Biochemist: This site on bacterial small ribosomal subunit protein uS5 mixes exposed valines with charged side chains and backbone groups that need hydrogen bonds. How can a 64-residue minibinder cover the grease while satisfying the polar groups?

Target: MIKDDVSSSEMEEYVVQVKRCSKVVKGGRRMSFSAVVVVGDHKGCVGYGLGKANEVADAIRKGGDIARKTLFQIKLCGTTIPHDVLGKFSASKVMLKPAVDGTGVIAGGGARVVLNLAGVHNVLAKSMGSNNKWNVVHATINALQQLRTKAEADAMRGVSRPDHCPAGAPETKL

Starting binder: PPGLDADFDAMSLDEFRAYLRRYGRTQLFLIRLLPRMSDAAYERFSDEVNEAFFRAQDEERAAQ

In silico complex, binder last:
Amino acid sequence: MIKDDVSSSEMEEYVVQVKRCSKVVKGGRRMSFSAVVVVGDHKGCVGYGLGKANEVADAIRKGGDIARKTLFQIKLCGTTIPHDVLGKFSASKVMLKPAVDGTGVIAGGGARVVLNLAGVHNVLAKSMGSNNKWNVVHATINALQQLRTKAEADAMRGVSRPDHCPAGAPETKL
Amino acid sequence: PPGLDADFDAMSLDEFRAYLRRYGRTQLFLIRLLPRMSDAAYERFSDEVNEAFFRAQDEERAAQ
Repeated sequence: MIKDDVSSSEMEEYVVQVKRCSKVVKGGRRMSFSAVVVVGDHKGCVGYGLGKANEVADAIRKGGDIARKTLFQIKLCGTTIPHDVLGKFSASKVMLKPAVDGTGVIAGGGARVVLNLAGVHNVLAKSMGSNNKWNVVHATINALQQLRTKAEADAMRGVSRPDHCPAGAPETKL
Repeated sequence: PPGLDADFDAMSLDEFRAYLRRYGRTQLFLIRLLPRMSDAAYERFSDEVNEAFFRAQDEERAAQ
């Protein structure tokens, strides 16, 4: 069969964190592992998953499988995001702000990974509260899930306008 | 693989960082390292192991 894989080289997987845990079961203690895996195509499609297993490699594989099943399309505005957004998780907050072409991804390590995989090329990210990498990644994903296009936000408020980006909108339409 | 039999409980933080820069250069090594650490060593060094995961993955991407 001819391979019909459209863009396997464009879908990238990144292990953000592996944690080791102990759990008490009948018969003693067993080591368990959890892995946060983020998957993205650099084109607005991103997902994440938390895999748990008794072996590290299995936790990573499960996390990637979950991430691929939970992919969502973020509402990009050209090379940036359409509006300010604040994501929260546990004690961490991540504020994302649109940025003009040439700015790049100004973010701490965990947030930067998520934003890169999601295909956000120009963005300002500020991490507040806990800098635990797990919580920061979660907060970043939560922020991205809240993005709305200008048209979508206007429809929710009963305002109708042509779709328009707030920062450096590309001229091209797909 | 070389290095997985080290005495992590006896290492200082600087020694563990040097250990990871020498041996912890691939994701596979780090996957095998985690179950070998004592609970005390893991608690002391878990941040360093996770930074090594980032570093190993970033190096692979940069080599492409």

Structural biologist: All structures and binding effects here are computed estimates, untested by experiment. The binder's helix 2 covers target Val56 and Ile60, the following loop meets target Arg20, and helix 3 follows the target strand from Arg20 back to Glu12.

Biochemist: What does A10S + Q27I + R32E + S46A do to the binder?

Structural biologist: Gln27 in helix 2 grazes target Val15; the others make no lasting contact. Predicted binding is stronger, and this becomes the current lead. None of the new residues engages the target, so contacts don't explain the gain.

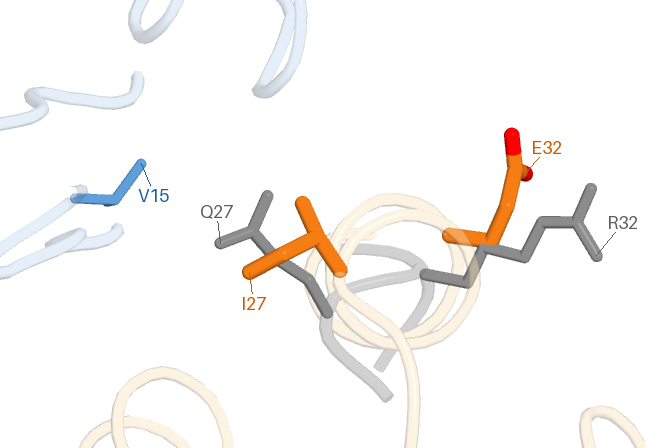
Q27I and R32E with target Val15; old side chains are gray, new ones orange and target residues blue. These views use one predicted model apiece and draw its polar contacts as dashes; the text goes by what most predictions agree on, which may be fewer bonds.

Biochemist: And adding M37Q + S38T + D39E + R61K?

Structural biologist: Loop residues Met37 and Ser38 make backbone hydrogen bonds to target Arg20. Asp39 forms salt bridges with target Arg20 and Arg29, and Arg61 with target Glu12. Predicted binding is far weaker, with no reliable placement. Charges are conserved, so geometry may matter.

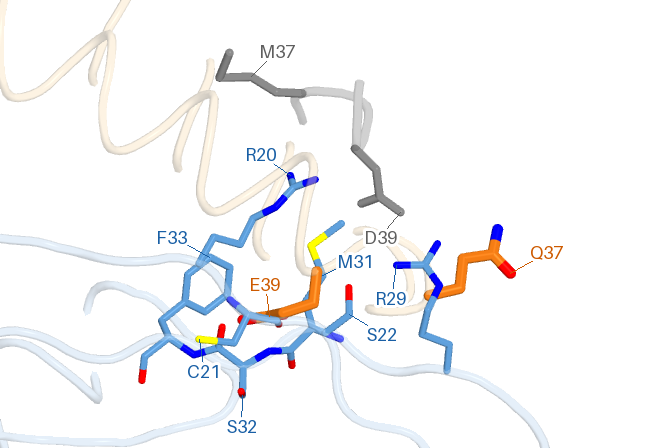
D39E and M37Q overlaid on the lead's pose, with target Arg20 and Arg29.

Biochemist: What about I31F + L34K + Y42V + R61Y?

Structural biologist: Ile31 and Leu34 cover the patch around target Val56, Tyr42 lies against target Arg20, and Arg61 pairs with target Glu12. The mutant is far less likely to bind, by the model. Its position is uncertain, but burying lysine against valines is plausibly costly.

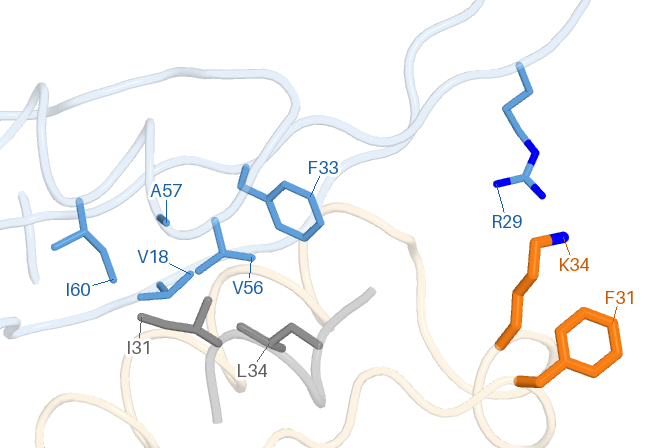
I31F and L34K overlaid on the lead's pose, with target Val18 and Val56.

Biochemist: And I31V + S38N + F53L + R61K?

Structural biologist: The originals touch the target's Val56 patch, Arg20, Val18 and Glu12, respectively. Predicted binding is about unchanged, so the current lead stays. Val31 keeps only target Val56, Asn38 brushes target Arg20, Leu53 meets target Val15, and Lys61 retains the salt bridge. Preserving hydrophobicity and charge apparently suffices here.

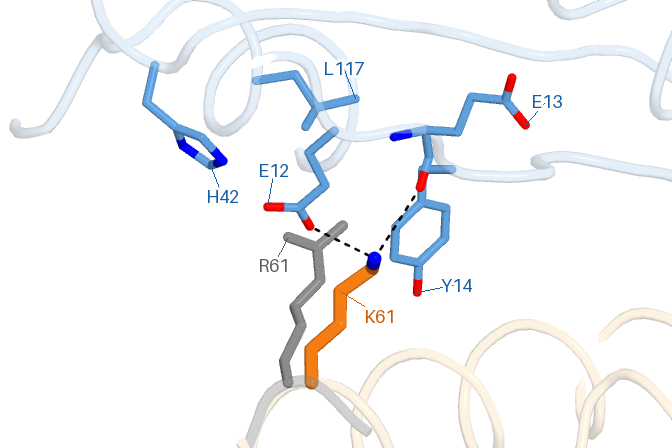
R61K with target Glu12, Glu13 and Tyr14.

Biochemist: How does N50F + Q57I + D58M + R61N fare?

Structural biologist: These polar helix 3 residues meet target Gln17, the Val15 backbone, Tyr14 and Glu12, in that order. The set is predicted to destabilize the complex greatly. No convincing arrangement emerges, perhaps because hydrophobic side chains cannot replace the hydrogen bonds, nor asparagine the salt bridge.

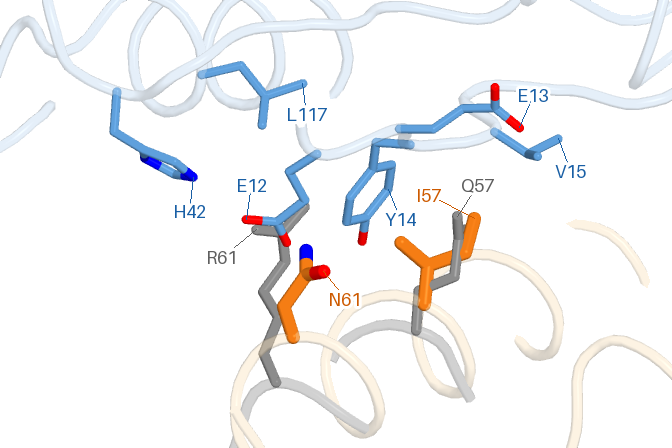
Q57I and R61N overlaid on the lead's pose, with target Glu12 and Val15.

Biochemist: And D39N + N50I + F54I + Q57L?

Structural biologist: Asp39 holds the two target arginines, Asn50 and Gln57 line the strand, and Phe54 nestles among target Tyr14, Val16 and Lys133. This mutant is predicted to bind far more weakly. Its contacts are unresolved; losing a charge, a ring and hydrogen bonding could all contribute.

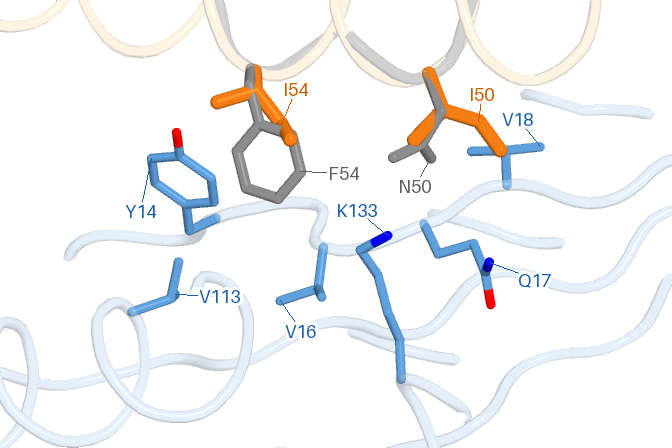
F54I and N50I overlaid on the lead's pose, with target Tyr14, Val16 and Gln17.

Biochemist: What about L4F + A6V + D14E?

Structural biologist: Leu4 and Ala6 in the opening loop and Asp14 in helix 1 have no persistent target partners. Predicted binding is much the same, and the substitutions are dropped. Their side chains also stay off the interface, which probably explains it.

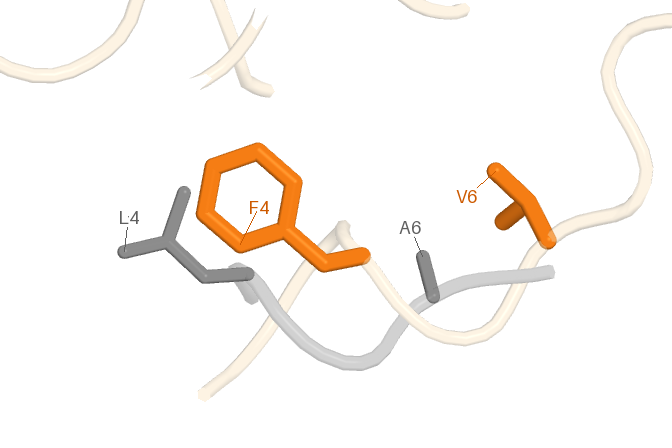
L4F and A6V, with no target residue close enough to draw.

Biochemist: And I31G + Y42D + Q57N?

Structural biologist: Ile31 covers target Val56, Ala57 and Ile60, while Tyr42 and Gln57 hydrogen-bond to the target backbone at Arg20 and Val15. Predicted binding is much weaker, without a trustworthy pose. Glycine may sacrifice packing and helix stability, and the shorter polar side chains may not reach the strand.

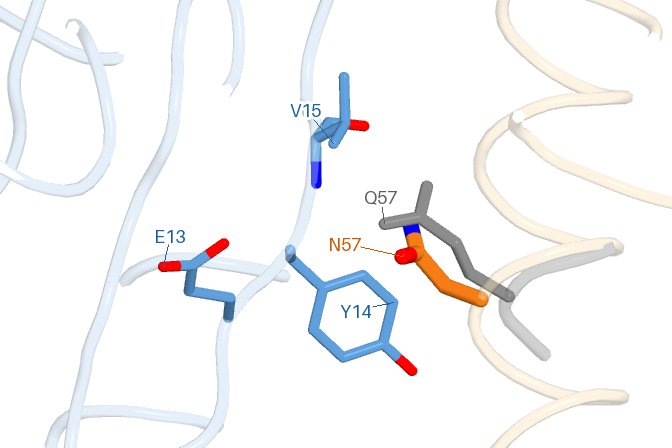
Q57N with target Glu13, Tyr14 and Val15.

Biochemist: What happens with P35H + F53N + F54Y + R61Y?

Structural biologist: Pro35 skims target Met31 and Phe33, the binder phenylalanines cover target Val18 and Val16, and Arg61 pairs with target Glu12. By the model, binding is far less likely. Placement is unclear, though added polarity against hydrophobic surface and a lost salt bridge are plausible causes.

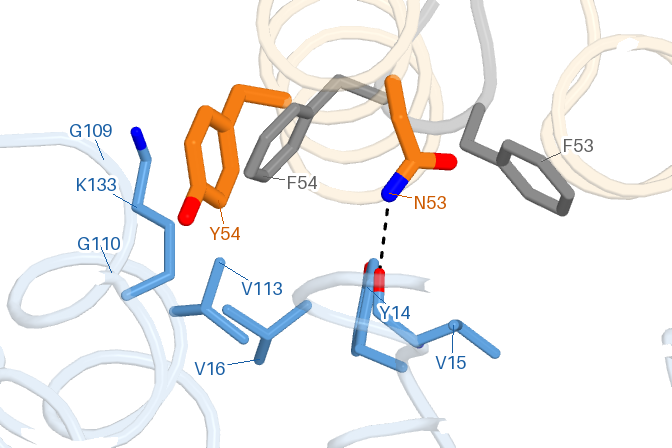
F54Y and F53N with target Tyr14, Val15 and Val16.

Biochemist: And D14E + G24A + L28E?

Structural biologist: These sit in helix 1, a loop and helix 2, without sustained target contact. The mutant is predicted to bind more tightly and becomes the current lead. The new residues add no contacts to explain this. Alanine might stiffen the loop, and glutamate might suit solvent better than leucine, but neither effect is isolated.

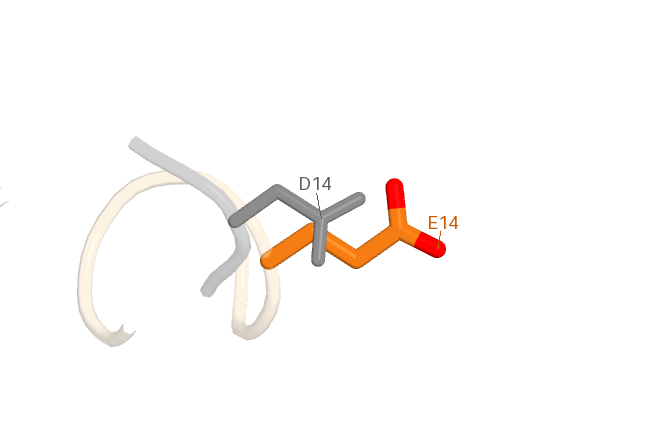
D14E, with no target residue close enough to draw.

Biochemist: From there, L34K + D39S + N50A + F53Y?

Structural biologist: Leu34 and Phe53 share target Val18, which Asn50 grazes, and Asp39 now bonds to target Ser22 as well as both arginines. Predicted binding is far weaker, and no dependable complex forms. Charge on the hydrophobic patch and lost salt bridges are the likely liabilities.

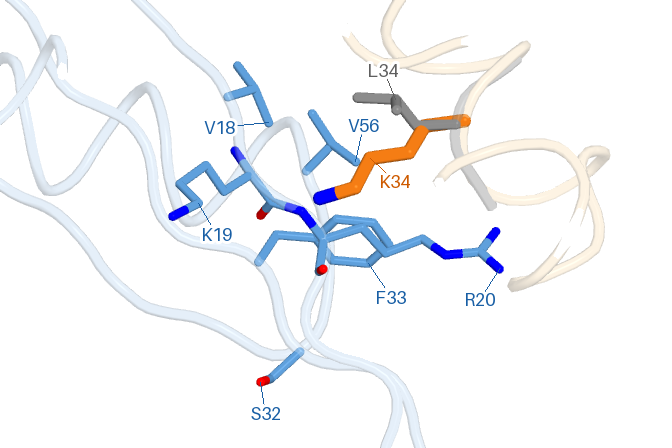
L34K overlaid on the lead's pose, with target Val18 and Val56.

Biochemist: How about I31F + L34F + N50H?

Structural biologist: Ile31 and Leu34 both rest on target Val56, while Asn50 lightly touches target Gln17 and Val18. The set is predicted to destabilize the complex severely. Yet both rings keep the old partners, and His50 hydrogen-bonds to the target Val18 backbone. Contacts don't explain the loss, though the bulkier rings might fit less comfortably.

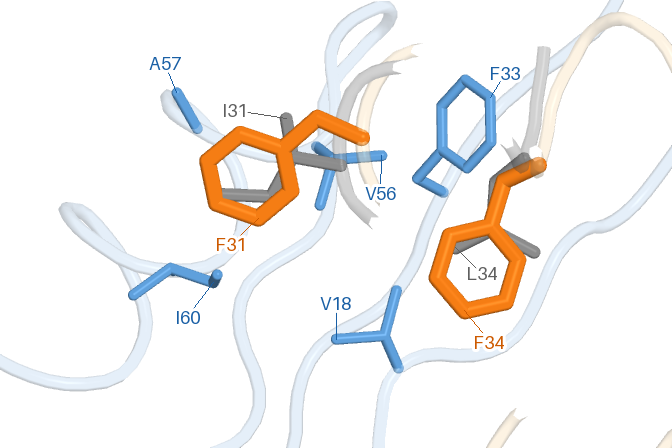
L34F and I31F with target Val18, Val56 and Ile60.

Biochemist: And L34D + D39E + N50Y + F54W?

Structural biologist: Leu34 covers target Val18 and Val56, Asp39 holds the target arginines, and Asn50 and Phe54 face the strand. The mutant is predicted to bind much more weakly and cannot be placed reliably. Aspartate against valines seems unfavorable, and three enlarged side chains may compound that.

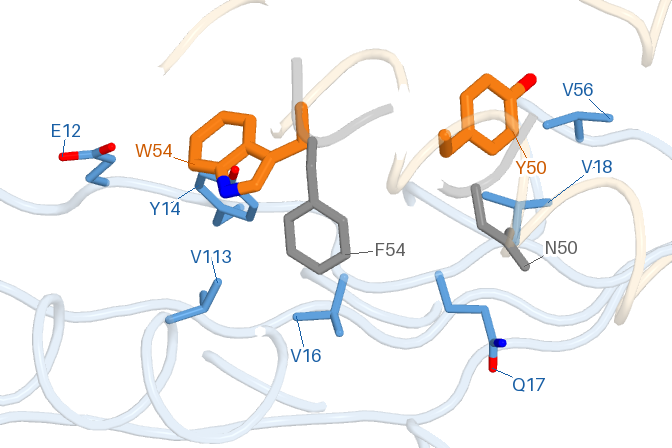
F54W and N50Y overlaid on the lead's pose, with target Tyr14, Val16 and Val18.

Biochemist: What of P35F + N50T + R61G?

Structural biologist: Pro35 sits against target Phe33, Asn50 brushes the strand, and Arg61 leans on target Glu12. Predicted binding is far weaker, leaving the docking uncertain. Phenylalanine may reshape the end of helix 2, while glycine may fray helix 3.

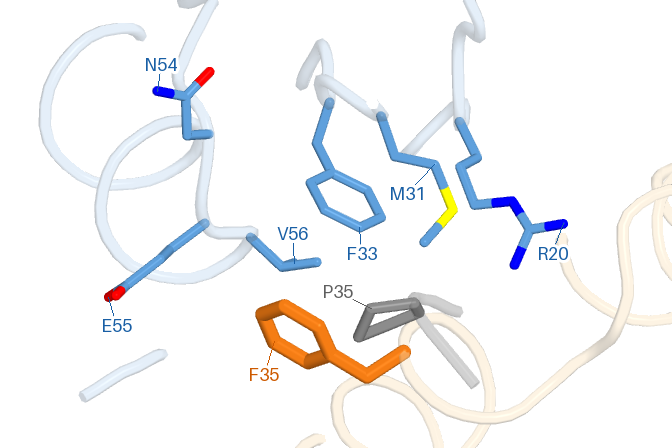
P35F with target Met31, Phe33 and Val56.

Biochemist: And I31Q + P35Y + F54W?

Structural biologist: Ile31 covers the target's Val56 patch, Pro35 its Phe33, and Phe54 its Tyr14, Val16, Gly109 and Lys133. Predicted binding is weaker. Gln31 keeps the same neighbors, Tyr35 shifts to target Met31, and Trp54 adds target Val113 and a hydrogen bond to the Val16 backbone. Asn50 also gains a bond to the strand. The cost of burying glutamine's amide may outweigh these additions.

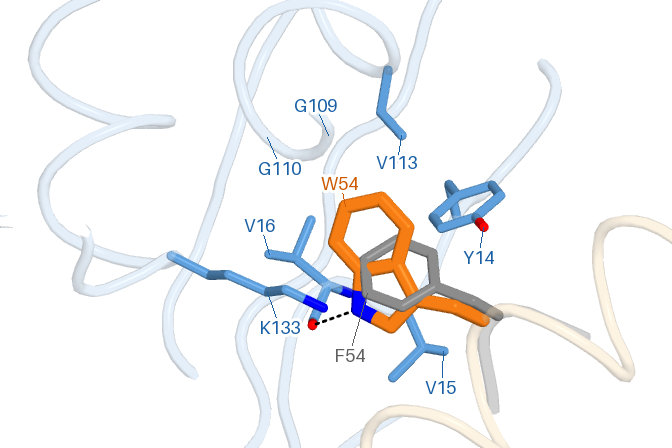
F54W with target Tyr14, Val16 and Val113.

Biochemist: What about D39I + N50S + D58E + R61I?

Structural biologist: Asp39 pairs with the target arginines, Asn50 skims the strand, Asp58 hydrogen-bonds to target Tyr14, and Arg61 touches target Glu12. This mutant is much less likely to bind, by the model. It finds no clear pose, possibly because isoleucines cannot complement the charges at either end of the site.

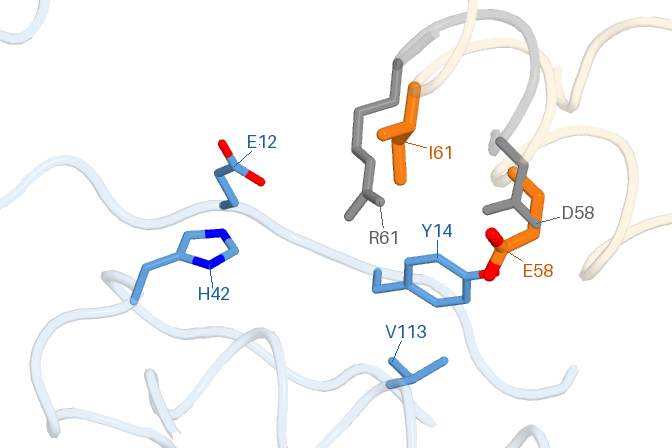
R61I and D58E with target Glu12 and Tyr14.

Biochemist: Which design comes out best?

Structural biologist: The one carrying A10S + D14E + G24A + Q27I + L28E + R32E + S46A. Its predicted binding is far stronger than the start's, with a confidently modeled interface, although none of these residues steadily touches the target.

Final binder: PPGLDADFDSMSLEEFRAYLRRYARTIEFLIELLPRMSDAAYERFADEVNEAFFRAQDEERAAQ

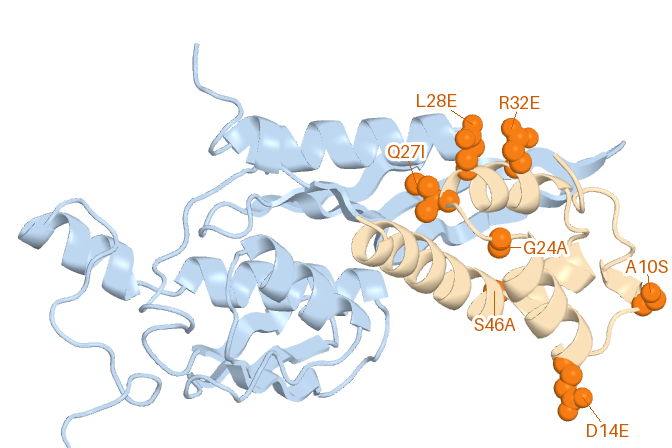
The final complex, target pale blue and binder pale orange, with substituted side chains as orange spheres.

Biochemist: So what does this target want?

Structural biologist: The predictions favor aliphatic side chains at binder positions 31 and 34 over target Val56, compact Pro35 beside target Phe33, and hydrophobic Phe53 and Phe54 along the strand. Around them, they favor Asp39 for the target arginines, Tyr42 and Gln57 reaching the target backbone, Asp58 for target Tyr14, and a positive residue at 61 near target Glu12. Val31, Asn38, Leu53 and Lys61 appear tolerated together.

Because substitutions come in groups, each preference is an inference. On that basis, the predictions argue against charge or paired aromatic rings at 31 and 34, and against stripping polar partners from helix 3. They favor keeping this interface and refining the scaffold around it.